Design review of an antibody Fv against pli1

The target was the E3 SUMO-protein ligase pli1 from Schizosaccharomyces pombe.

Target sequence: YSRPFAPVVHSRIRFRKSPFYDILEQFNAPFVVPACVGTRNTISFSFHVTPPALSKLLNDPKQYRVYLFSTPSETIGFGNCLMEFPTPQMELRINNQVAHANYRRLKGKPGTTNPADITDLVSKYAGPPGNNVVIYYMNSTKSYSVVVCFVKVY

Starting Fv, with each chain numbered sequentially: VH: EVQLVESGGGLVQPGGSLRLSCAASGFTFYDYYIHWVRQAPGKGLEWVAYISSSGSYTYYADSVKGRFTISADTSKNTAYLQMNSLRAEDTAVYYCARWSYDAFDIWGQGTLVTVSS VL: DIQMTQSPSSLSASVGDRVTITCRASQDISNYVAWYQQKPGKAPKLLIYSASNLETGVPSRFSGSRSGTDFTLTISSLQPEDFATYYCQQYDNWPYTFGQGTKVEIK

A model of the two together, with the target as the first chain:
């Protein structure tokens, strides 16, 4: 299978800087989670952890982590995106294991939600089949774009 | 046996183009990351380009950005480096190398690119 | 970009000598250093990864160490087949960078 890359516009999501981590690498093109009102939806995508990142994860797991980020799709072109999950009524699975995350915004305010730390669920092997992400959700009023990133934590 | 074999080097005039190939055997190279590293005659090693396994990211040394393009054909287990607008300073042996978790563990034999009028 | 400043650029030594080659990183890079040996007309060969781990099949006379941002490759007793050029390489952050090389020559 062959895939020359076209020039990529807005393929990288620029999140607002945090004092608690630096985003070092984004592993996937933004994956769209469509709006879903009054019904339930299930979607999935895959990502690979790059060899340099995997080396750091294996050798220094306290400092280097894998975070899953989400932001409204409509905002990704503007920069300084705020972390926001599609809905509190969701479940995230990485490689068939339930991820532990708080999907709720504090008092409904944007930017009060932490990204999901999925490091312990990510494959520690660079070869196939990579990592599978499954999102079960309902009652999301907007489309969201989801990326998995390599981060350094402070 | 795990091997990388480069091809496509040769003599080219400034402003010309070449396409290098890196054929992998003994592993599925799309599931591993292939880099290009070059070495000018009598000089040290310089990293050139990288493609992520997802294909979502390419990264290039500043010296080649905008002129070189890395790509892959997984059905042929082959990576490519398209080199355009070549300059005399691009003269080098070009290696493809497989990145393991902590190092470049497999290198090809190299292919010589000479850019001269 | 992270610079790897390698010293010396060349050295002359006799068989049996202890040889030490140093790389200094321009910033903290933890232990994310590899060392390579390259003989004329050949591709580089991996010797050391993660600053101090010996690659499979590499003789035990080779060792690597780290002190802060200083990294050292040591050959405890130089052999005829060790006359080559040696490179350090950092992989802490993009782009990956190499030291300029150290040529080890017979005296």
């Amino acid at each position: 299978y062959s895939r020359p890359f076209a020039p990529v516009v807005h393929s990288r999501i620029r999140f607002r800087k945090s004092p608690f981590y630096d985003i070092l690498e984004q592993f996937n093109a933004p994956f769209v989670v469509p709006a879903c009102v009054g019904t339930r939806n299930t979607i999935s995508f895959s990502f690979h952890v790059t060899p340099p990142a995997l080396s750091k994860l294996l050798n220094d797991p306290k400092q280097y982590r894998v975070y899953l980020f989400s932001t409204p799709s409509e905002t990704i072109g503007f920069g300084n995106c705020l972390m926001e999950f599609p809905t509190p009524q969701m479940e995230l699975r990485i490689n068939n294991q339930v991820a532990h995350a708080n999907y709720r915004r504090l008092k409904g305010k944007p930017g009060t939600t932490n990204p999901a730390d999925i490091t312990d669920l990510v494959s520690k092997y660079a070869g196939p089949p990579g990592n599978n992400v499954v999102i079960y959700y309902m009652n999301s009023t907007k489309s969201y774009s989801v990326v998995v990133c390599f981060v350094k934590v402070y | 046996e795990v091997q990388l074999v480069e091809s496509g080097g040769g003599l080219v005039q400034p402003g010309g183009s070449l396409r290098l190939s890196c054929a992998a055997s003994g592993f599925t190279f799309y599931d591993y990351y292939i880099h290009w590293v070059r070495q000018a005659p009598g000089k040290g090693l310089e990293w050139v380009a990288y493609i992520s396994s997802s294909g979502s990211y390419t990264y290039y040394a500043d010296s080649v950005k905008g002129r070189f393009t890395i790509s892959a054909d997984t059905s042929k287990n082959t990576a490519y480096l398209q080199m355009n607008s070549l300059r005399a300073e691009d003269t080098a042996v070009y290696y493809c190398a497989r990145w393991s978790y902590d190092a470049f563990d497999i290198w090809g034999q190299g292919t010589l690119v000479t850019v001269s009028s | 970009d992270i610079q790897m400043t390698q010293s010396p650029s060349s050295l002359s030594a006799s068989v049996g000598d202890r040889v030490t080659i140093t790389c200094r990183a321009s910033q903290d890079i933890s232990n994310y250093v590899a060392w390579y040996q390259q003989k004329p007309g050949k591709a580089p060969k991996l010797l050391i990864y993660s600053a101090s781990n010996l690659e499979t099949g590499v003789p035990s006379r080779f060792s690597g160490s780290r002190s802060g941002t200083d990294f050292t490759l040591t050959i405890s007793s130089l052999q005829p087949e060790d006359f080559a050029t040696y490179y350090c390489q950092q992989y802490d952050n993009w782009p990956y960078t190499f030291g300029q090389g150290t040529k080890v020559e017979i005296k």

All structures and binding outcomes described here were predicted by computation, and none was measured in a laboratory.

The first step combined heavy-chain S52T and Y59R, both in CDR-H2, with light-chain Y96W in CDR-L3. The variant fared as poorly in silico as the starting design. Neither could be placed reliably on the target, so there were no contacts to compare, and the starting design remained the current lead.

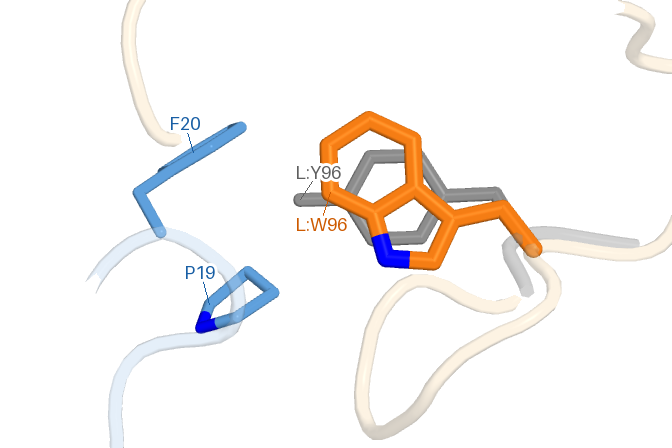
Light-chain Y96W with target Pro19 and Phe20, the old binder laid onto the new pose, showing the old side chain in gray, the new in orange and target residues in blue. In every panel, a dashed line is a polar contact in that particular model; a bond that most other predictions lack is treated as absent in the text.

Heavy-chain S100R and D102S came next and left the prediction just as poor. Together they added a positive charge to CDR-H3 and removed a negative one, but no dependable binding mode emerged. Neither mutation was kept.

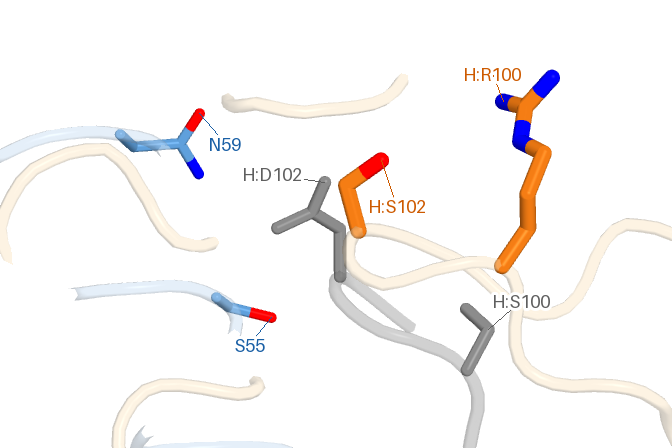
Heavy-chain D102S and S100R with target Ser55 and Asn59.

The third step tried heavy-chain S54Y alone, which did no better in silico than the current lead. A large aromatic side chain in place of this CDR-H2 serine left the Fv's placement uncertain, and the variant was set aside.

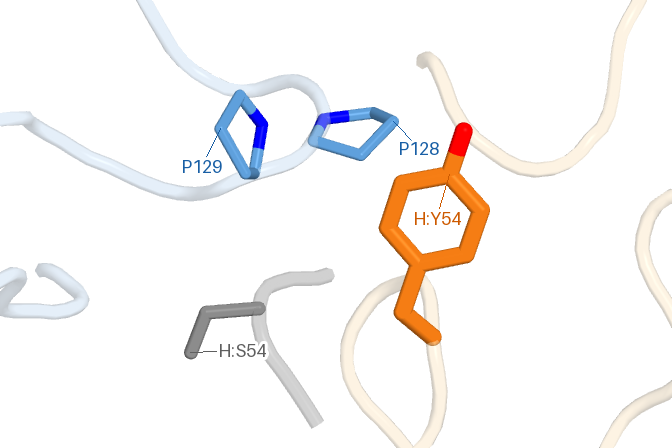
Heavy-chain S54Y with target Pro128 and Pro129, the old binder laid onto the new pose.

The fourth step, heavy-chain D102N, produced an equally poor prediction but was carried forward as the current lead. Asparagine kept the size of the CDR-H3 aspartate while removing its charge. With the complex still unsettled, no contact showed an advantage for either residue.

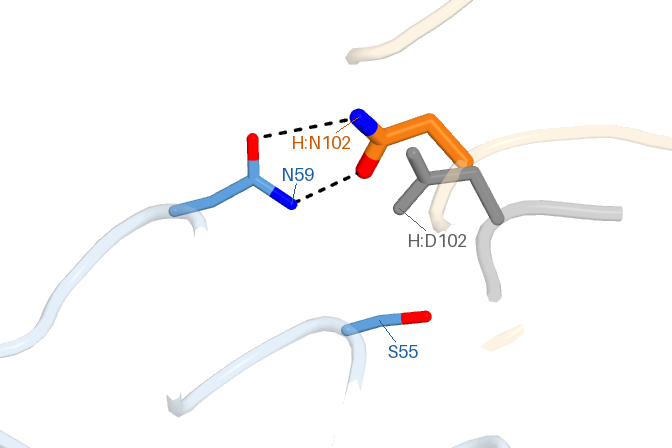
Heavy-chain D102N with target Ser55 and Asn59.

On that background, heavy-chain S52T and S54Y were combined with light-chain W94L. Computed performance stayed at the same low level. Adding bulk to CDR-H2 while trimming it from CDR-L3 gave no credible interface, and all three mutations were dropped.

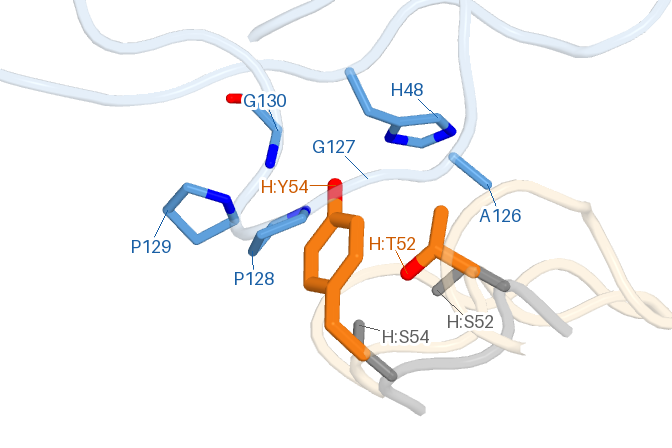
Heavy-chain S54Y and S52T with target His48 and Ala126 through Gly130.

The sixth step isolated heavy-chain Y59R, which neither outperformed nor underperformed the current lead in silico. Exchanging the aromatic ring for a long, positive side chain did not establish where the Fv sat, so the tyrosine stayed.

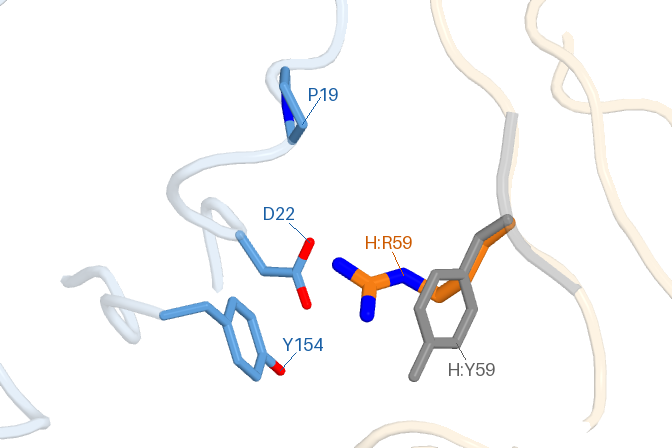
Heavy-chain Y59R with target Pro19, Asp22 and Tyr154, the old binder laid onto the new pose.

The seventh step paired heavy-chain S52T with Y59R, and the prediction was again as poor as that of the current lead. These CDR-H2 mutations yielded no trustworthy contacts and were not retained.

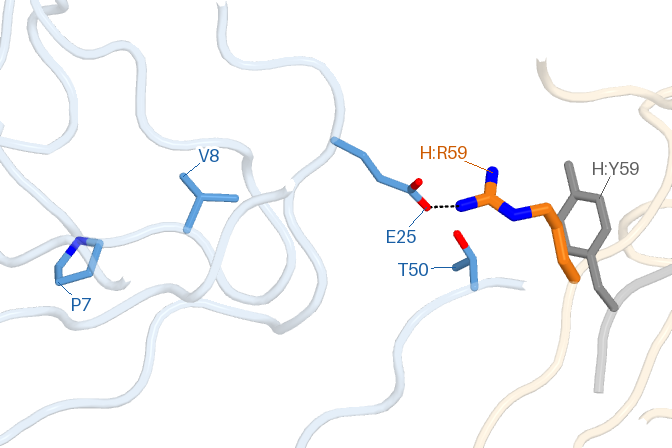
Heavy-chain Y59R with target Pro7, Val8, Glu25 and Thr50.

Light-chain S50Y and W94L made up the eighth step. The pair outperformed the current lead in silico by a wide margin and replaced it. Where there had been no reliable placement, the Fv now settled against a target helix. In CDR-L2, light-chain Tyr50 rested against target Asn59 and hydrogen-bonded to target Asp60. In CDR-L3, light-chain Leu94 met target Pro52 near the other end of the helix.

Tyrosine plausibly supplied reach and packing surface that serine lacked, while leucine offered a compact nonpolar partner for the proline ring. W94L had not helped alongside two heavy-chain mutations in the fifth step, but S50Y was never tested alone, so the gain could be credited only to the pair.

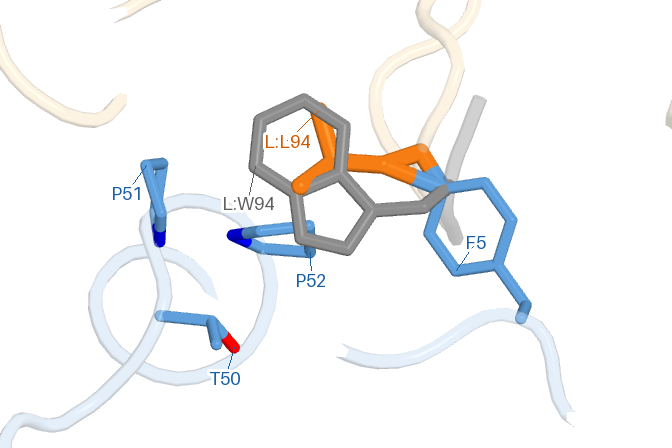
Light-chain W94L with target Phe5, Thr50, Pro51 and Pro52.

The ninth step introduced heavy-chain Y59R and light-chain Y50R, and came out roughly level with the current lead in silico. Heavy-chain Tyr59 had made no consistent contact, whereas its replacement formed a salt bridge with target Glu25. Light-chain Arg50 still lay against target Asn59, added a hydrogen bond to it, and replaced the hydrogen bond to target Asp60 with a salt bridge.

Elsewhere, heavy-chain Tyr32 and Ser53 gained hydrogen bonds to the backbone of target Ala126, and heavy-chain Tyr101 traded contact with target Leu54 for target Asn59. The added polar contacts brought no net benefit, perhaps because they only repaid the cost of removing water from the charged groups. The current lead was unchanged.

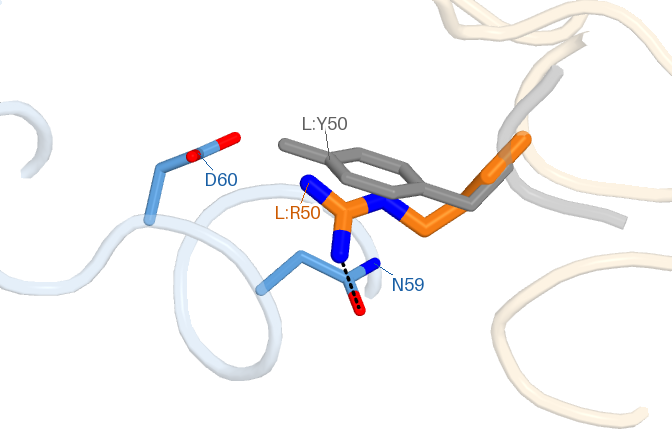
Light-chain Y50R with target Asn59 and Asp60.

The tenth step combined heavy-chain S100D and N102D with light-chain Y50D. This variant underperformed severely in silico and was discarded. In the current lead, heavy-chain Ser100 had no persistent target contact, heavy-chain Asn102 hydrogen-bonded to target Asn59, and light-chain Tyr50 engaged target Asn59 and Asp60. With the three aspartates, the Fv no longer had a reliable placement. Repulsion from target Asp60 and loss of the aromatic ring were plausible causes, though they could not be separated.

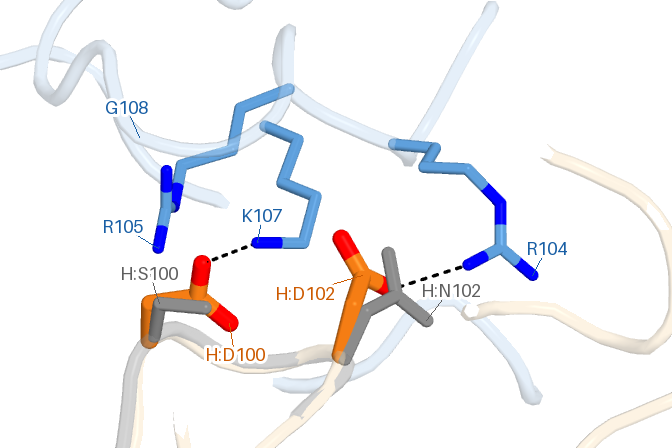
Heavy-chain N102D and S100D with target Arg104, Arg105, Lys107 and Gly108, the old binder laid onto the new pose.

Heavy-chain Y30S, S100D and N102D followed. They too fell far below the current lead in silico and were dropped. Heavy-chain Tyr30, in CDR-H1, had lain against target Gly127 and Pro128, but the variant had no dependable interface, even with light-chain Tyr50 intact. The two CDR-H3 aspartates shared with the previous step were therefore the likeliest problem, possibly because they added negative charge and removed the hydrogen-bond donor of the Asn102 side chain. Neither was tested alone on this background.

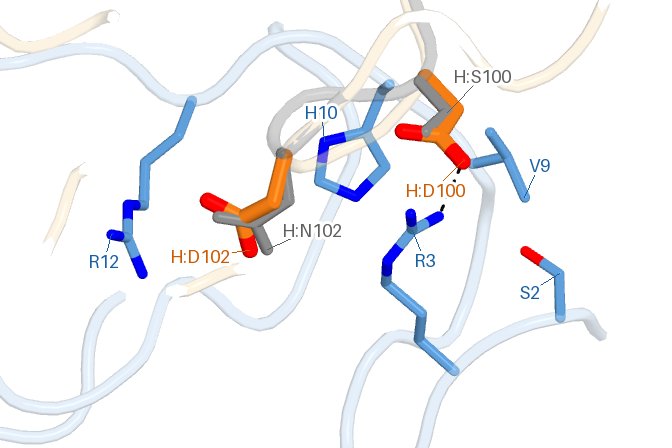
Heavy-chain S100D and N102D with target Ser2, Arg3, Val9, His10 and Arg12, the old binder laid onto the new pose.

The twelfth step returned to heavy-chain S54Y alone. It outperformed the current lead in silico and was carried forward. The serine had touched target Pro128, while the tyrosine packed against target Pro129. Aromatic faces pair well with proline rings, which probably explained the gain. The same mutation had made no difference in the third and fifth steps, suggesting that it helped only once the light-chain mutations had positioned the Fv.

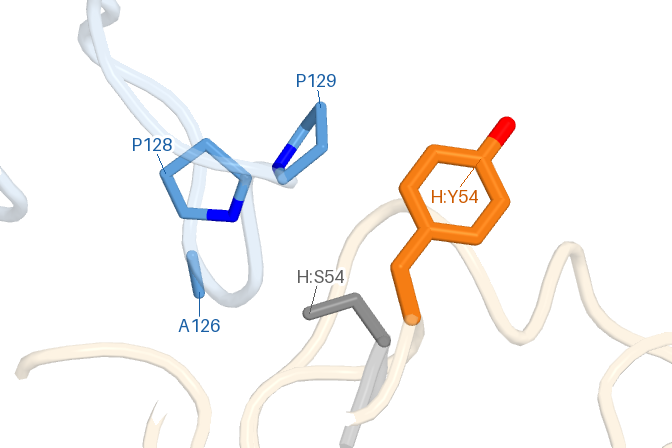
Heavy-chain S54Y with target Ala126, Pro128 and Pro129.

Heavy-chain S52T and light-chain Y50K, tried in the thirteenth step, underperformed in silico. Heavy-chain Thr52 reached target His48, where the serine had made no stable contact. Heavy-chain Tyr54 also gained packing with target Gly127, and the backbone of heavy-chain Gly66 hydrogen-bonded to target Tyr1. Light-chain Lys50 stayed against target Asn59 but lost the hydrogen bond to target Asp60 without forming a salt bridge. That loss may have outweighed the additions, although the threonine could also have contributed. Both mutations were rejected.

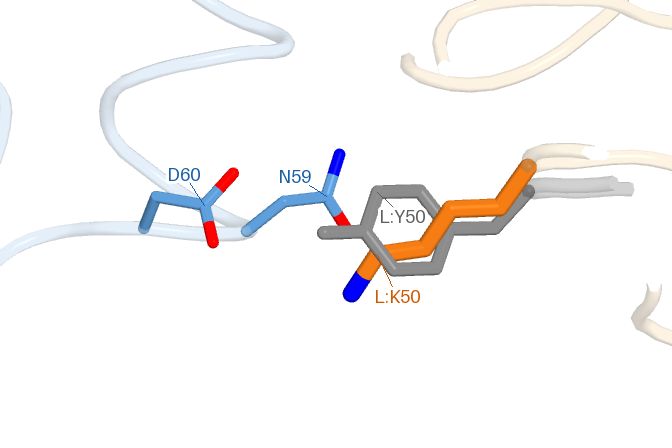
Light-chain Y50K with target Asn59 and Asp60.

The fourteenth step repeated heavy-chain Y59R and light-chain Y50R, now with heavy-chain Tyr54 present. This time the pair underperformed the current lead in silico and was not kept. The salt bridges to target Glu25 and Asp60 reappeared, but light-chain Arg50 touched target Asn59 without the hydrogen bond seen in the ninth step. Heavy-chain Ser52 gained contact with target Pro128, while heavy-chain Tyr33 and Tyr101 lost their packing against target Ala126 and Leu58, respectively. The charge pairs apparently did not compensate for the lost aromatic contacts.

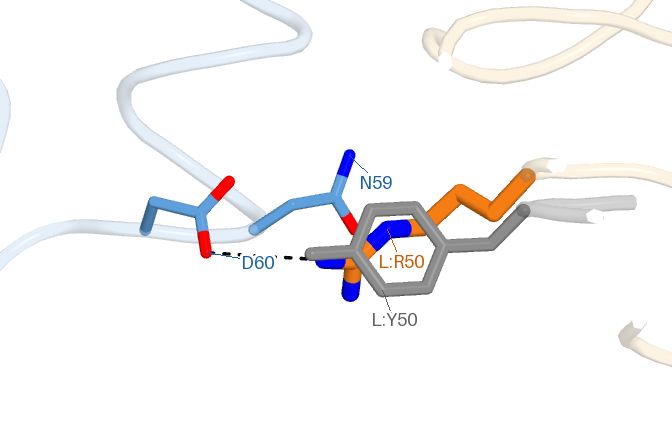
Light-chain Y50R with target Asn59 and Asp60.

The fifteenth step paired heavy-chain Y30S with light-chain Y50R. The variant underperformed in silico, leaving the current lead in place. Heavy-chain Tyr30 had only grazed target Ala126, Gly127 and Pro128, and the serine brushed just the first two. Light-chain Arg50 again lay against target Asn59 and exchanged the hydrogen bond to target Asp60 for a salt bridge. Meanwhile, heavy-chain Tyr54 shifted from target Pro129 to Gly127, leaving heavy-chain Ser56 against the proline. Losing that ring pairing may have caused the decline, but neither mutation could be blamed individually.

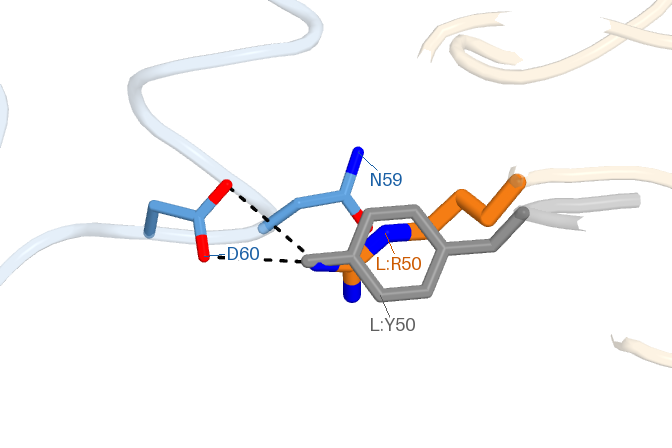
Light-chain Y50R beside target Asn59 and Asp60.

The best design overall came from the twelfth step and carried heavy-chain S54Y and D102N with light-chain S50Y and W94L. It far outperformed the starting design in silico, although confidence in its modelled interface was only moderate.

Final sequence: VH: EVQLVESGGGLVQPGGSLRLSCAASGFTFYDYYIHWVRQAPGKGLEWVAYISSYGSYTYYADSVKGRFTISADTSKNTAYLQMNSLRAEDTAVYYCARWSYNAFDIWGQGTLVTVSS VL: DIQMTQSPSSLSASVGDRVTITCRASQDISNYVAWYQQKPGKAPKLLIYYASNLETGVPSRFSGSRSGTDFTLTISSLQPEDFATYYCQQYDNLPYTFGQGTKVEIK

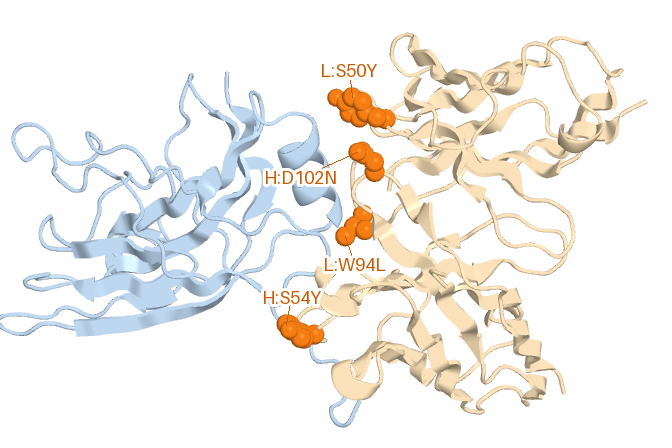
The whole final complex, with the target in pale blue, the binder in pale orange and the side chains that differ from the start as orange spheres.

The predictions favored a tyrosine-rich surface spanning the target's Pro51 to Asn59 helical stretch and its Ala126 to Pro129 loop. At one end of the helix, light-chain Leu94 and Tyr96 gave target Pro52 nonpolar partners. Along it, light-chain Tyr91 and heavy-chain Tyr101 packed against target Ser55 and Leu58, respectively, and acidic light-chain Asp92 paired with target Lys56. At the far end, light-chain Tyr32 and Tyr50 hydrogen-bonded to target Asp60, and neutral heavy-chain Asn102 to target Asn59. Heavy-chain Tyr33, Tyr50 and Tyr57 covered the target segment from Phe47 to Pro51. The target loop took hydrogen bonds to its backbone from heavy-chain Asp31 and Ser53, and its Pro129 was best served by an aromatic ring at heavy-chain position 54, the only gain isolated to a single mutation.

For predicted binding, the preferred course was to keep those contacts, including light-chain Tyr50 and Leu94 together, and to avoid paired aspartates at heavy-chain positions 100 and 102. Variants with a charged residue at light-chain position 50 at best matched their tyrosine counterpart, so the predictions favored preserving aromatic packing and neutral hydrogen bonds over trading them for extra salt bridges.